The target was a SPOR domain-containing protein. Its binding site was largely helical, with an acidic stretch, a neighbouring hydrophobic patch and a loop near the C-terminus. The binder was a nanobody (VHH), numbered here sequentially along the chain rather than by an antibody scheme. All structures and outcomes were computed predictions, untested by experiment.

Target sequence: MLIRSQNKEVLVAFESLPNIEVSGRVISARRDMGWCCLLGEYSTKAKAMKVLDMIQEAYEEYKITCTFLTGFTGHRAIVESNDIQVNGFKELVKSFKKNMVFQMPEDSEVEA

Starting nanobody: DVQLVESGGGLVQPGGSLRLSCAASESIFFIPRLAWYRQGPGEQRELVAVIGLFGSATYADSVKGRFTISRDNAKNMVYLLMSNLRPEDTAVYYCNRRYFLPWGQGTQVTVSS

Backbone model:
């Protein structure tokens, strides 16, 4: 799973990080002891903690989705059907691609 | 922006049943988890049920065995089937993505004799 920073300027691979941590109102990705990457800043620590939970939930569903779609025969069923089924497969692929990238939310999108 | 609109609330007697609906303005295939919440008079909003993309569900202890959450990804719908309703289930019910703003207007459920 990839994480895109709040300002959209940074993209990190979740699995390549030793940790993602909340410090005050800030969520950071740490690459080593001397360097971290800002993922997002929120108006309260409570919001930042909720966004950390959002990242965890997104990863859980990402792993489930990977298992469901990568080993399945749904491709054959779609190919054997009419153009509506081909469009349904395109929508499913588009939805799966969105779940591969977690966009750090804006502060205004997070409940207090 | 995905808009979620709640409906199906009403007045029901204790022990009755009611099915709430949540209509999404866009495809819910890209929304991994959807939830129902409720807020009683003078109370804080509480989580009632959560459903994952493939139908895995969790429930608050107060509603386990009485409420069933479901989702129909093809119709962009989320449902809450409420059975054996009690006066303490009286609340405004909301459908949303967890931790996200804004909240919809909700749908009122009133359980009274």
């Amino acid at each position: 799973m990839l994480i895109r920073s709040q300002n959209k300027e940074v993209l990190v691979a979740f699995e390549s990080l030793p940790n993602i941590e909340v410090s005050g109102r800030v969520i950071s990705a740490r690459r080593d002891m001397g360097w971290c990457c800002l993922l997002g800043e929120y108006s309260t620590k409570a919001k930042a903690m909720k966004v950390l939970d959002m990242i965890q939930e997104a990863y859980e569903e990402y792993k489930i989705t990977c298992t469901f779609l990568t080993g399945f025969t749904g491709h054959r069923a779609i190919v054997e059907s009419n153009d509506i089924q081909v469009n349904g497969f395109k929508e499913l692929v588009k939805s799966f691609k969105k779940n591969m990238v977690f966009q750090m939310p804006e502060d205004s999108e997070v409940e207090a | 922006d995905v808009q979620l609109v709640e409906s199906g609330g009403g007045l029901v007697q204790p022990g009755g049943s009611l099915r709430l609906s949540c209509a999404a303005s866009e495809s819910i295939f890209f929304i991994p988890r959807l939830a129902w919440y409720r807020q009683g008079p003078g109370e804080q909003r509480e989580l009632v049920a959560v459903i994952g993309l493939f139908g895995s569900a969790t429930y608050a202890d107060s509603v386990k065995g009485r409420f069933t959450i479901s989702r129909d990804n093809a119709k962009n719908m989320v449902y809450l089937l409420m059975s054996n309703l009690r006066p303490e289930d009286t609340a405004v019910y909301y459908c949303n993505r967890r931790y996200f703003l804004p909240w919809g207007q909700g749908t009122q459920v009133t359980v009274s004799s």

At the start, the nanobody's CDR1 lay against target S95, K98 and N99 and reached the acidic E57, E60 and E61. CDR2 covered target I64, T65 and F68, while CDR3 spanned the helix around target M54 and the loop ending at E111. Each variant was made from the working design, the best found up to that point, and compared with it.

G52L, in CDR2, was disfavored by the calculation. The glycine had only grazed target E61, and with leucine the nanobody could not be placed reliably. There may have been too little room for a side chain, or the loop may have needed glycine's backbone freedom.

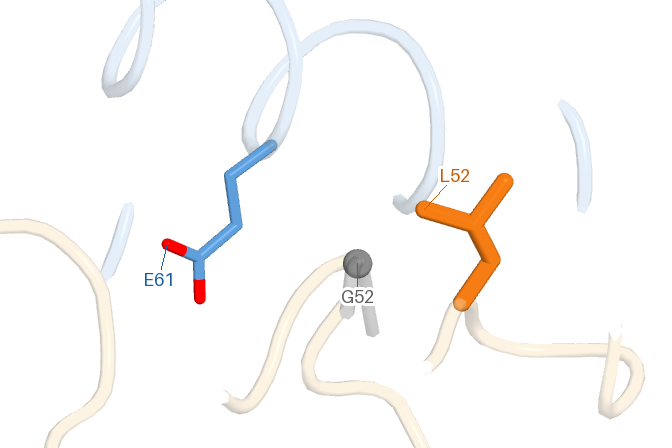
G52L beside target E61, with the old side chain in gray, the new one in orange and the target in blue. These views use one predicted model apiece and draw its polar contacts as dashes; the description keeps to bonds found in a majority of the models.

The CDR3 edit F100Q was expected to hurt. Phenylalanine had rested on target M54, whereas the glutamine variant had no dependable pose. A polar amide was probably a poor replacement for an aromatic face against methionine.

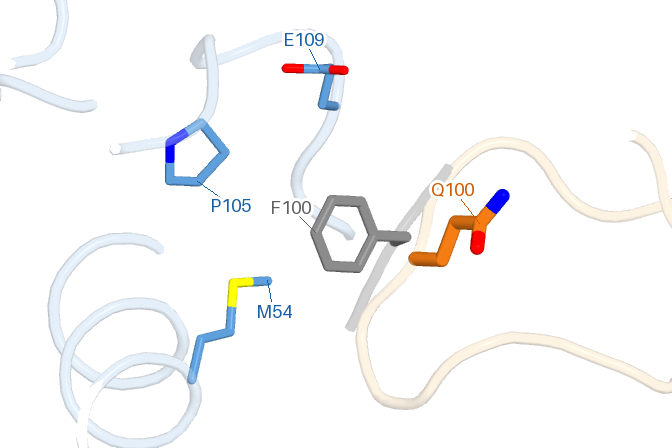
F100Q laid onto the earlier pose, with target M54, P105 and E109.

Y99E, also in CDR3, made binding less likely by the model. The tyrosine had packed against target K50, D53, M54 and E111, hydrogen-bonded to D53 and paired its backbone with that of E111. Glutamate left the complex uncertain, plausibly because it removed the ring and brought a negative charge among acidic residues.

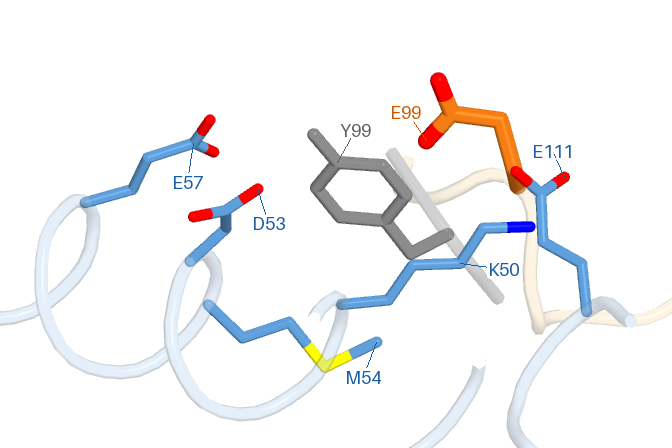
Y99E laid onto the earlier pose, with target K50, D53, M54, E57 and E111.

The calculation favored I31P in CDR1, and this variant became the working design. Neither residue touched the target steadily, but the neighbours rearranged. Binder F29 gained packing on target K94 and K98 and moved its backbone hydrogen bond from S95 to N99, while binder F30 left target S95 and K98. Proline restricts the backbone, so it may have acted by shaping the loop.

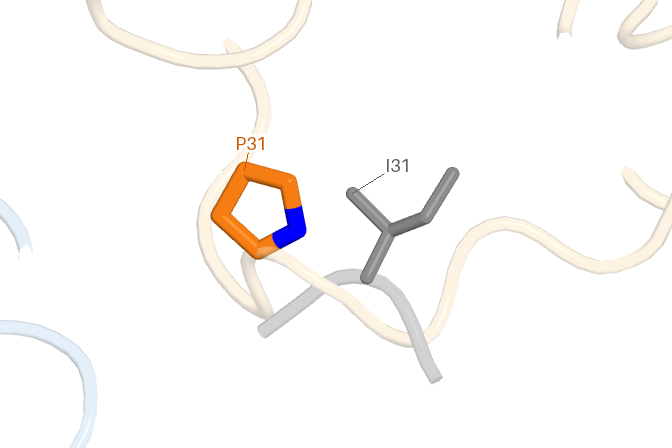
I31P, with the old binder laid onto the new pose.

Together, S56A in CDR2 and L101D in CDR3 were strongly disfavored. The serine had merely brushed target E61, but the leucine had lain against target V110 and E111, with a backbone hydrogen bond to E109. No reliable pose remained. Repulsion between aspartate and this acidic tail seemed the likelier cause, although the edits were not tested separately.

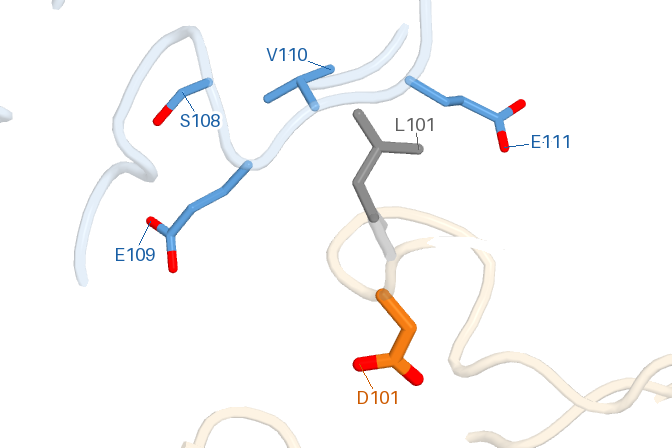
L101D laid onto the earlier pose, with target S108, E109, V110 and E111.

G52Q/Y99K, spanning CDR2 and CDR3, was far less likely to bind by the model. Glutamine added bulk near target E61, and lysine replaced a tyrosine that had packed on target K50, D53 and M54 and hydrogen-bonded to E57. The model found no convincing placement, despite the acidic partners available to lysine. Either edit could have been responsible.

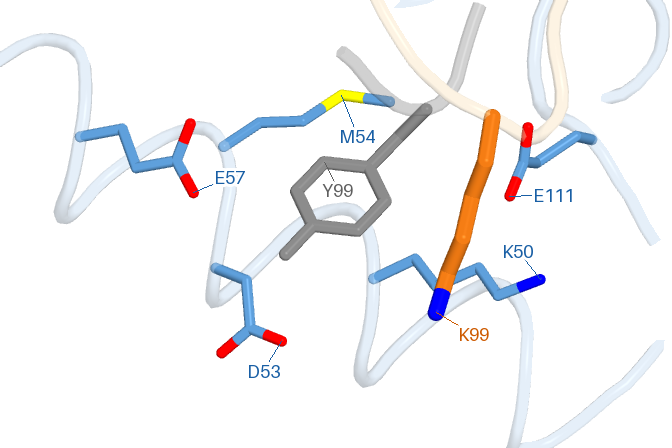
Y99K laid onto the earlier pose, with target K50, D53, M54, E57 and E111.

F100Y in CDR3 was expected to help and was carried forward. Tyrosine kept the ring on target M54 while adding a hydroxyl, though packing on target E109 lapsed. Binder F30 gained packing on target K98, as did binder R98 on target E57; binder P32 left target A58, and binder Y99 lost its hydrogen bond to E57. This exchange of contacts did not clearly explain the gain.

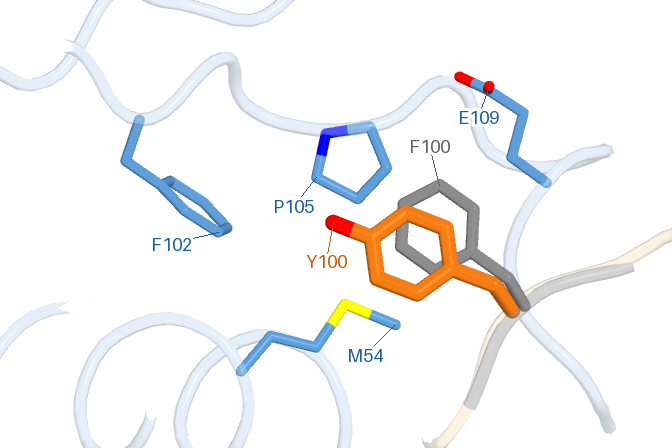
F100Y with target M54, F102, P105 and E109.

In CDR1, P32L was heavily disfavored by the calculation. Proline had fitted against target E61 and N99, whereas leucine scarcely reached E61 and the nanobody shifted. New contacts, including a salt bridge from binder R97 to target E61, came with lost packing by binder F29, F30 and R33. The compact proline probably held this loop in register.

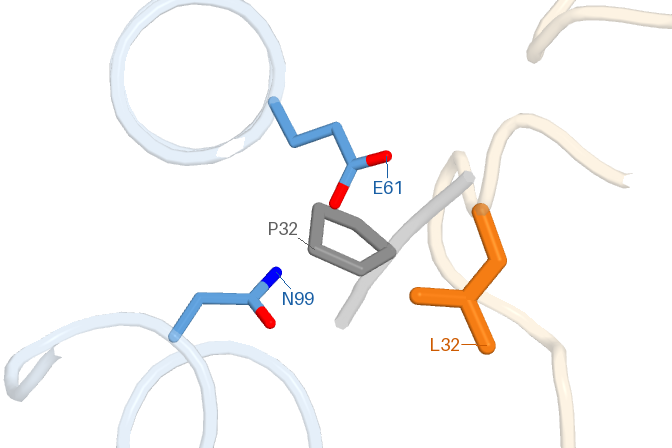
P32L with target E61 and N99.

Y100H in CDR3 was expected to hurt considerably. Histidine still lay on target M54, but the pose moved, separating binder F30 from target K98 and binder P32 from target N99. Taken with the glutamine variant, this suggested that the position needed the larger, more hydrophobic ring of phenylalanine or tyrosine.

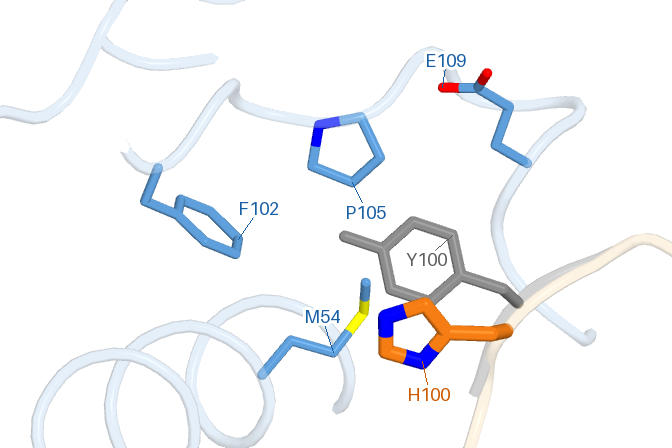
Y100H with target M54, F102, P105 and E109.

The model rated E26P/Y100F, in CDR1 and CDR3, less likely to bind. Proline removed a salt bridge from binder E26 to target K98, while phenylalanine stayed on target M54. The packing that binder F30 and R98 had gained with tyrosine disappeared. Undoing that favored edit probably contributed, but the cost of the salt bridge could not be separated out.

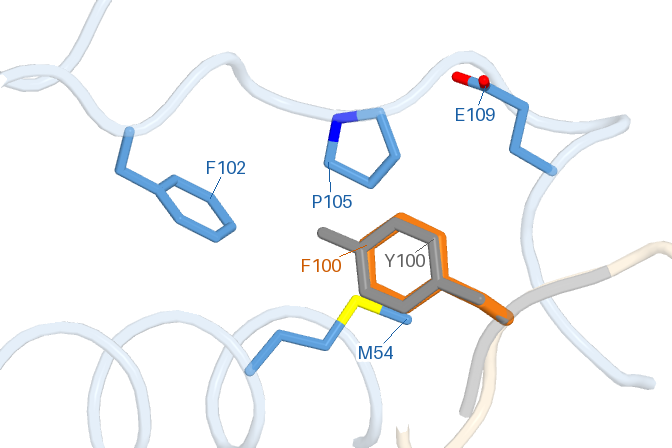
Y100F with target M54, F102, P105 and E109.

F54L, in CDR2, was favored and entered the working design. Leucine kept the phenylalanine's contacts with target I64, F68 and L92 and gave up T65. Binder L53 now reached target L92 too, although binder F29 and F30 lost some packing. A smaller hydrophobic side chain may have let the loop settle better into this patch.

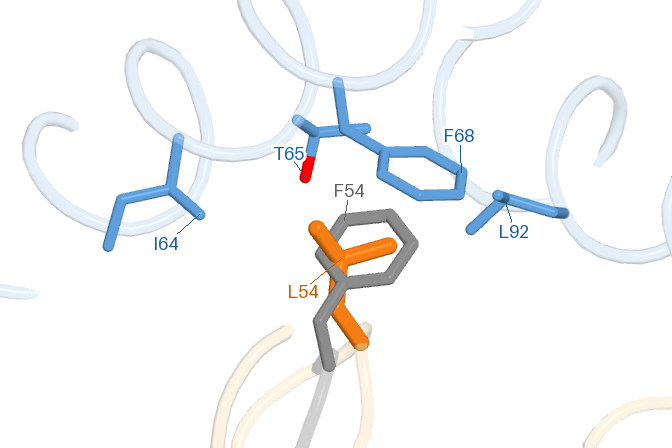
F54L with target I64, T65, F68 and L92.

With Y99T in CDR3, binding became much less likely by the model. The tyrosine had lain across target K50, D53 and M54, and without it the pose was uncertain. Threonine offered a hydroxyl but was presumably too short to cover that surface.

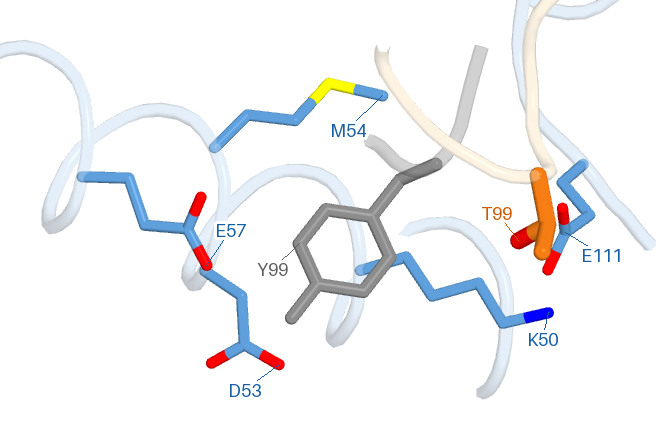
Y99T laid onto the earlier pose, with target K50, D53, M54, E57 and E111.

The calculation was about indifferent to R98K in CDR3, so arginine stayed. Lysine preserved the salt bridge to target E57 without the accompanying packing. Elsewhere, binder L54 reached target T65 and binder W103 hydrogen-bonded to target E111. Positive charge appeared to matter more here than the group carrying it.

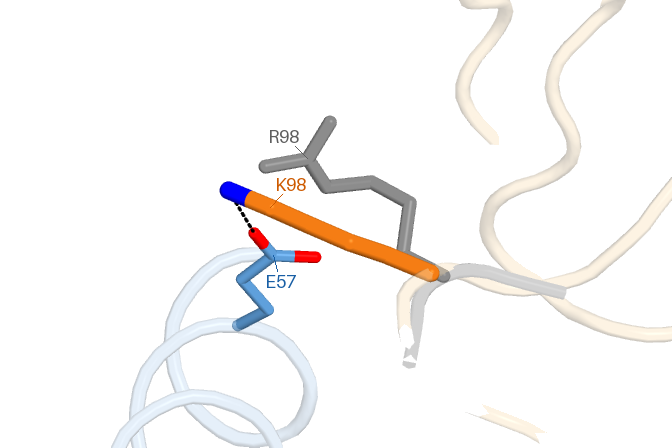
R98K with target E57.

L54S in CDR2 was expected to hurt. Where leucine had touched target I64, F68 and L92, serine met only F68, and binder L53 also lost L92. New CDR1 contacts did not compensate. The earlier gain from a smaller residue thus seemed to depend on keeping enough hydrophobic surface.

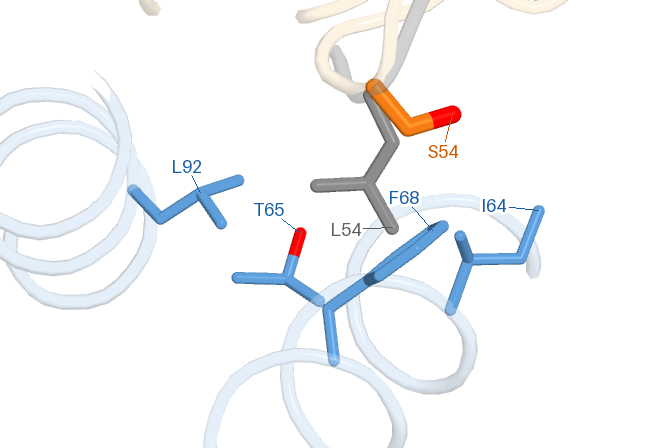
L54S with target I64, T65, F68 and L92.

The adjacent edit L53P was disfavored by the calculation. Leucine had packed on target T65, L92 and S95 and made a backbone hydrogen bond to E61, whereas proline lay on target I64 in a shifted pose. Proline has no backbone amide hydrogen to donate, which may explain the lost bond and the displacement.

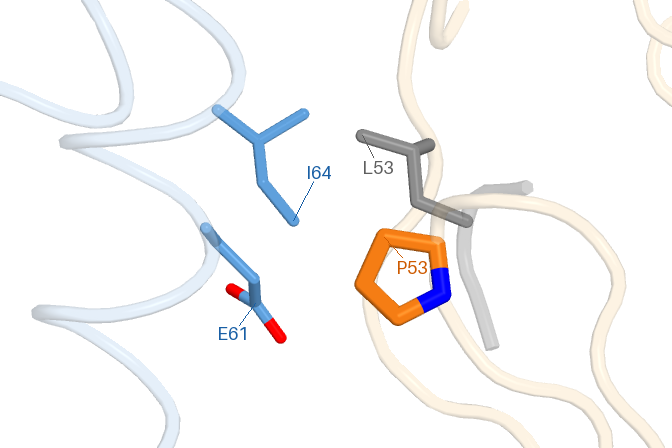
L53P with target E61 and I64, the old binder laid onto the new pose.

Y99I in CDR3 was expected to do substantial harm. The tyrosine's packing on target K50, D53 and M54 and its backbone pairing with E111 gave way to an unresolved complex. Hydrophobicity alone was apparently insufficient, and the variants at this position together pointed to a need for tyrosine's long, flat side chain.

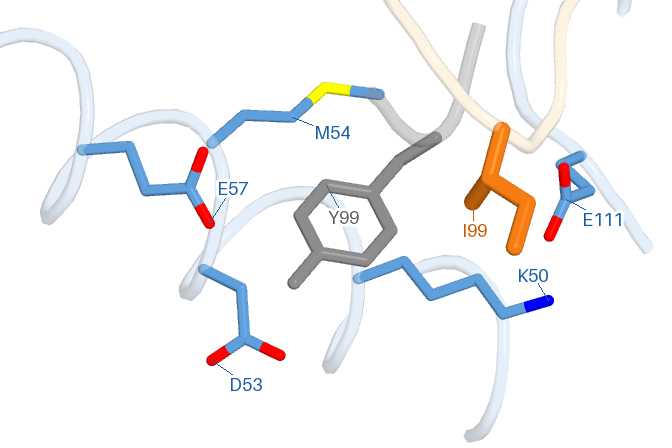
Y99I laid onto the earlier pose, with target K50, D53, M54, E57 and E111.

R33K, in CDR1, lowered the modelled likelihood of binding. Arginine had formed salt bridges with target E57, E60 and E61 and packed against E57 and E61; lysine retained only the bridge to E60. Arginine's broad guanidinium group can engage several carboxylates at once, which probably suited this cluster.

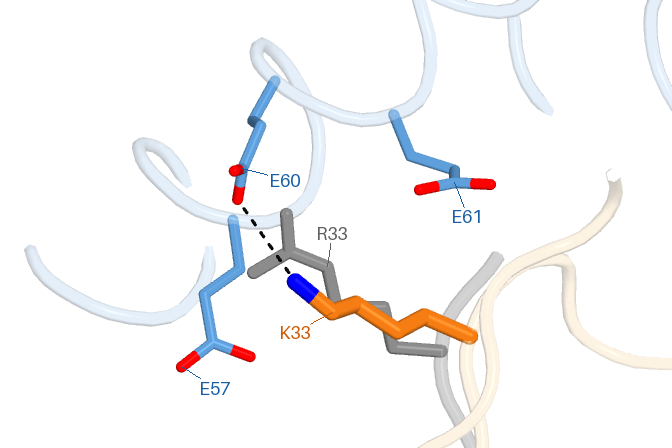
R33K with target E57, E60 and E61.

F30L/L53I, in CDR1 and CDR2, was favored by the calculation and was kept. Binder position 30 remained peripheral, trading a faint contact with target N99 for one with S95. Isoleucine preserved the backbone hydrogen bond to target E61 and the packing on L92, but lost T65 and S95. The contacts did not account for the gain, and neither edit could be credited alone.

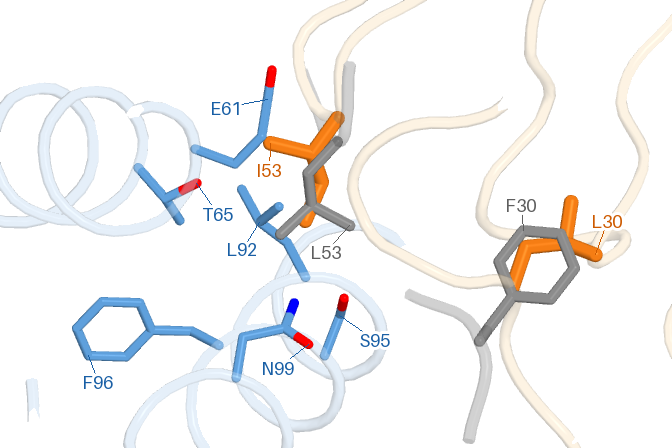
L53I and F30L with target E61, T65, L92, S95, F96 and N99.

The best design overall carried F30L/I31P/L53I/F54L/F100Y. The calculation favored it strongly over the starting nanobody, and its interface was predicted with confidence.

Final nanobody: DVQLVESGGGLVQPGGSLRLSCAASESIFLPPRLAWYRQGPGEQRELVAVIGILGSATYADSVKGRFTISRDNAKNMVYLLMSNLRPEDTAVYYCNRRYYLPWGQGTQVTVSS

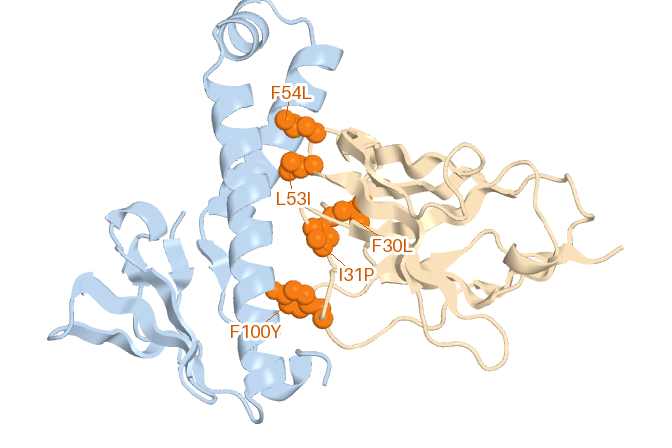
The final complex, with the target in pale blue, the binder in pale orange and the side chains that differ from the start as orange spheres.

Overall, the predictions favored a binder that met the target's acidic helix with positive charge and the flanking surfaces with well-fitted nonpolar or aromatic side chains. Arginine was preferred at binder position 33, facing target E57, E60 and E61, whereas arginine or lysine served at 98. In CDR3, the predictions favored tyrosine at 99 against target K50 and D53, and tyrosine over phenylalanine at 100 against target M54, with leucine retained at 101 along the target's tail. CDR2 fared best with aliphatic residues at 53 and 54, on the patch formed by target I64, F68 and L92, and with the backbone at 53 free to bond to target E61. Prolines at binder positions 31 and 32 and glycine at 52 probably supported the loop shapes. The changes to avoid, by the model, were loss of the ring at 99, glutamine or histidine at 100, bulk at 32 or 52, proline at 53, serine at 54 and, less certainly, an acidic residue at 101.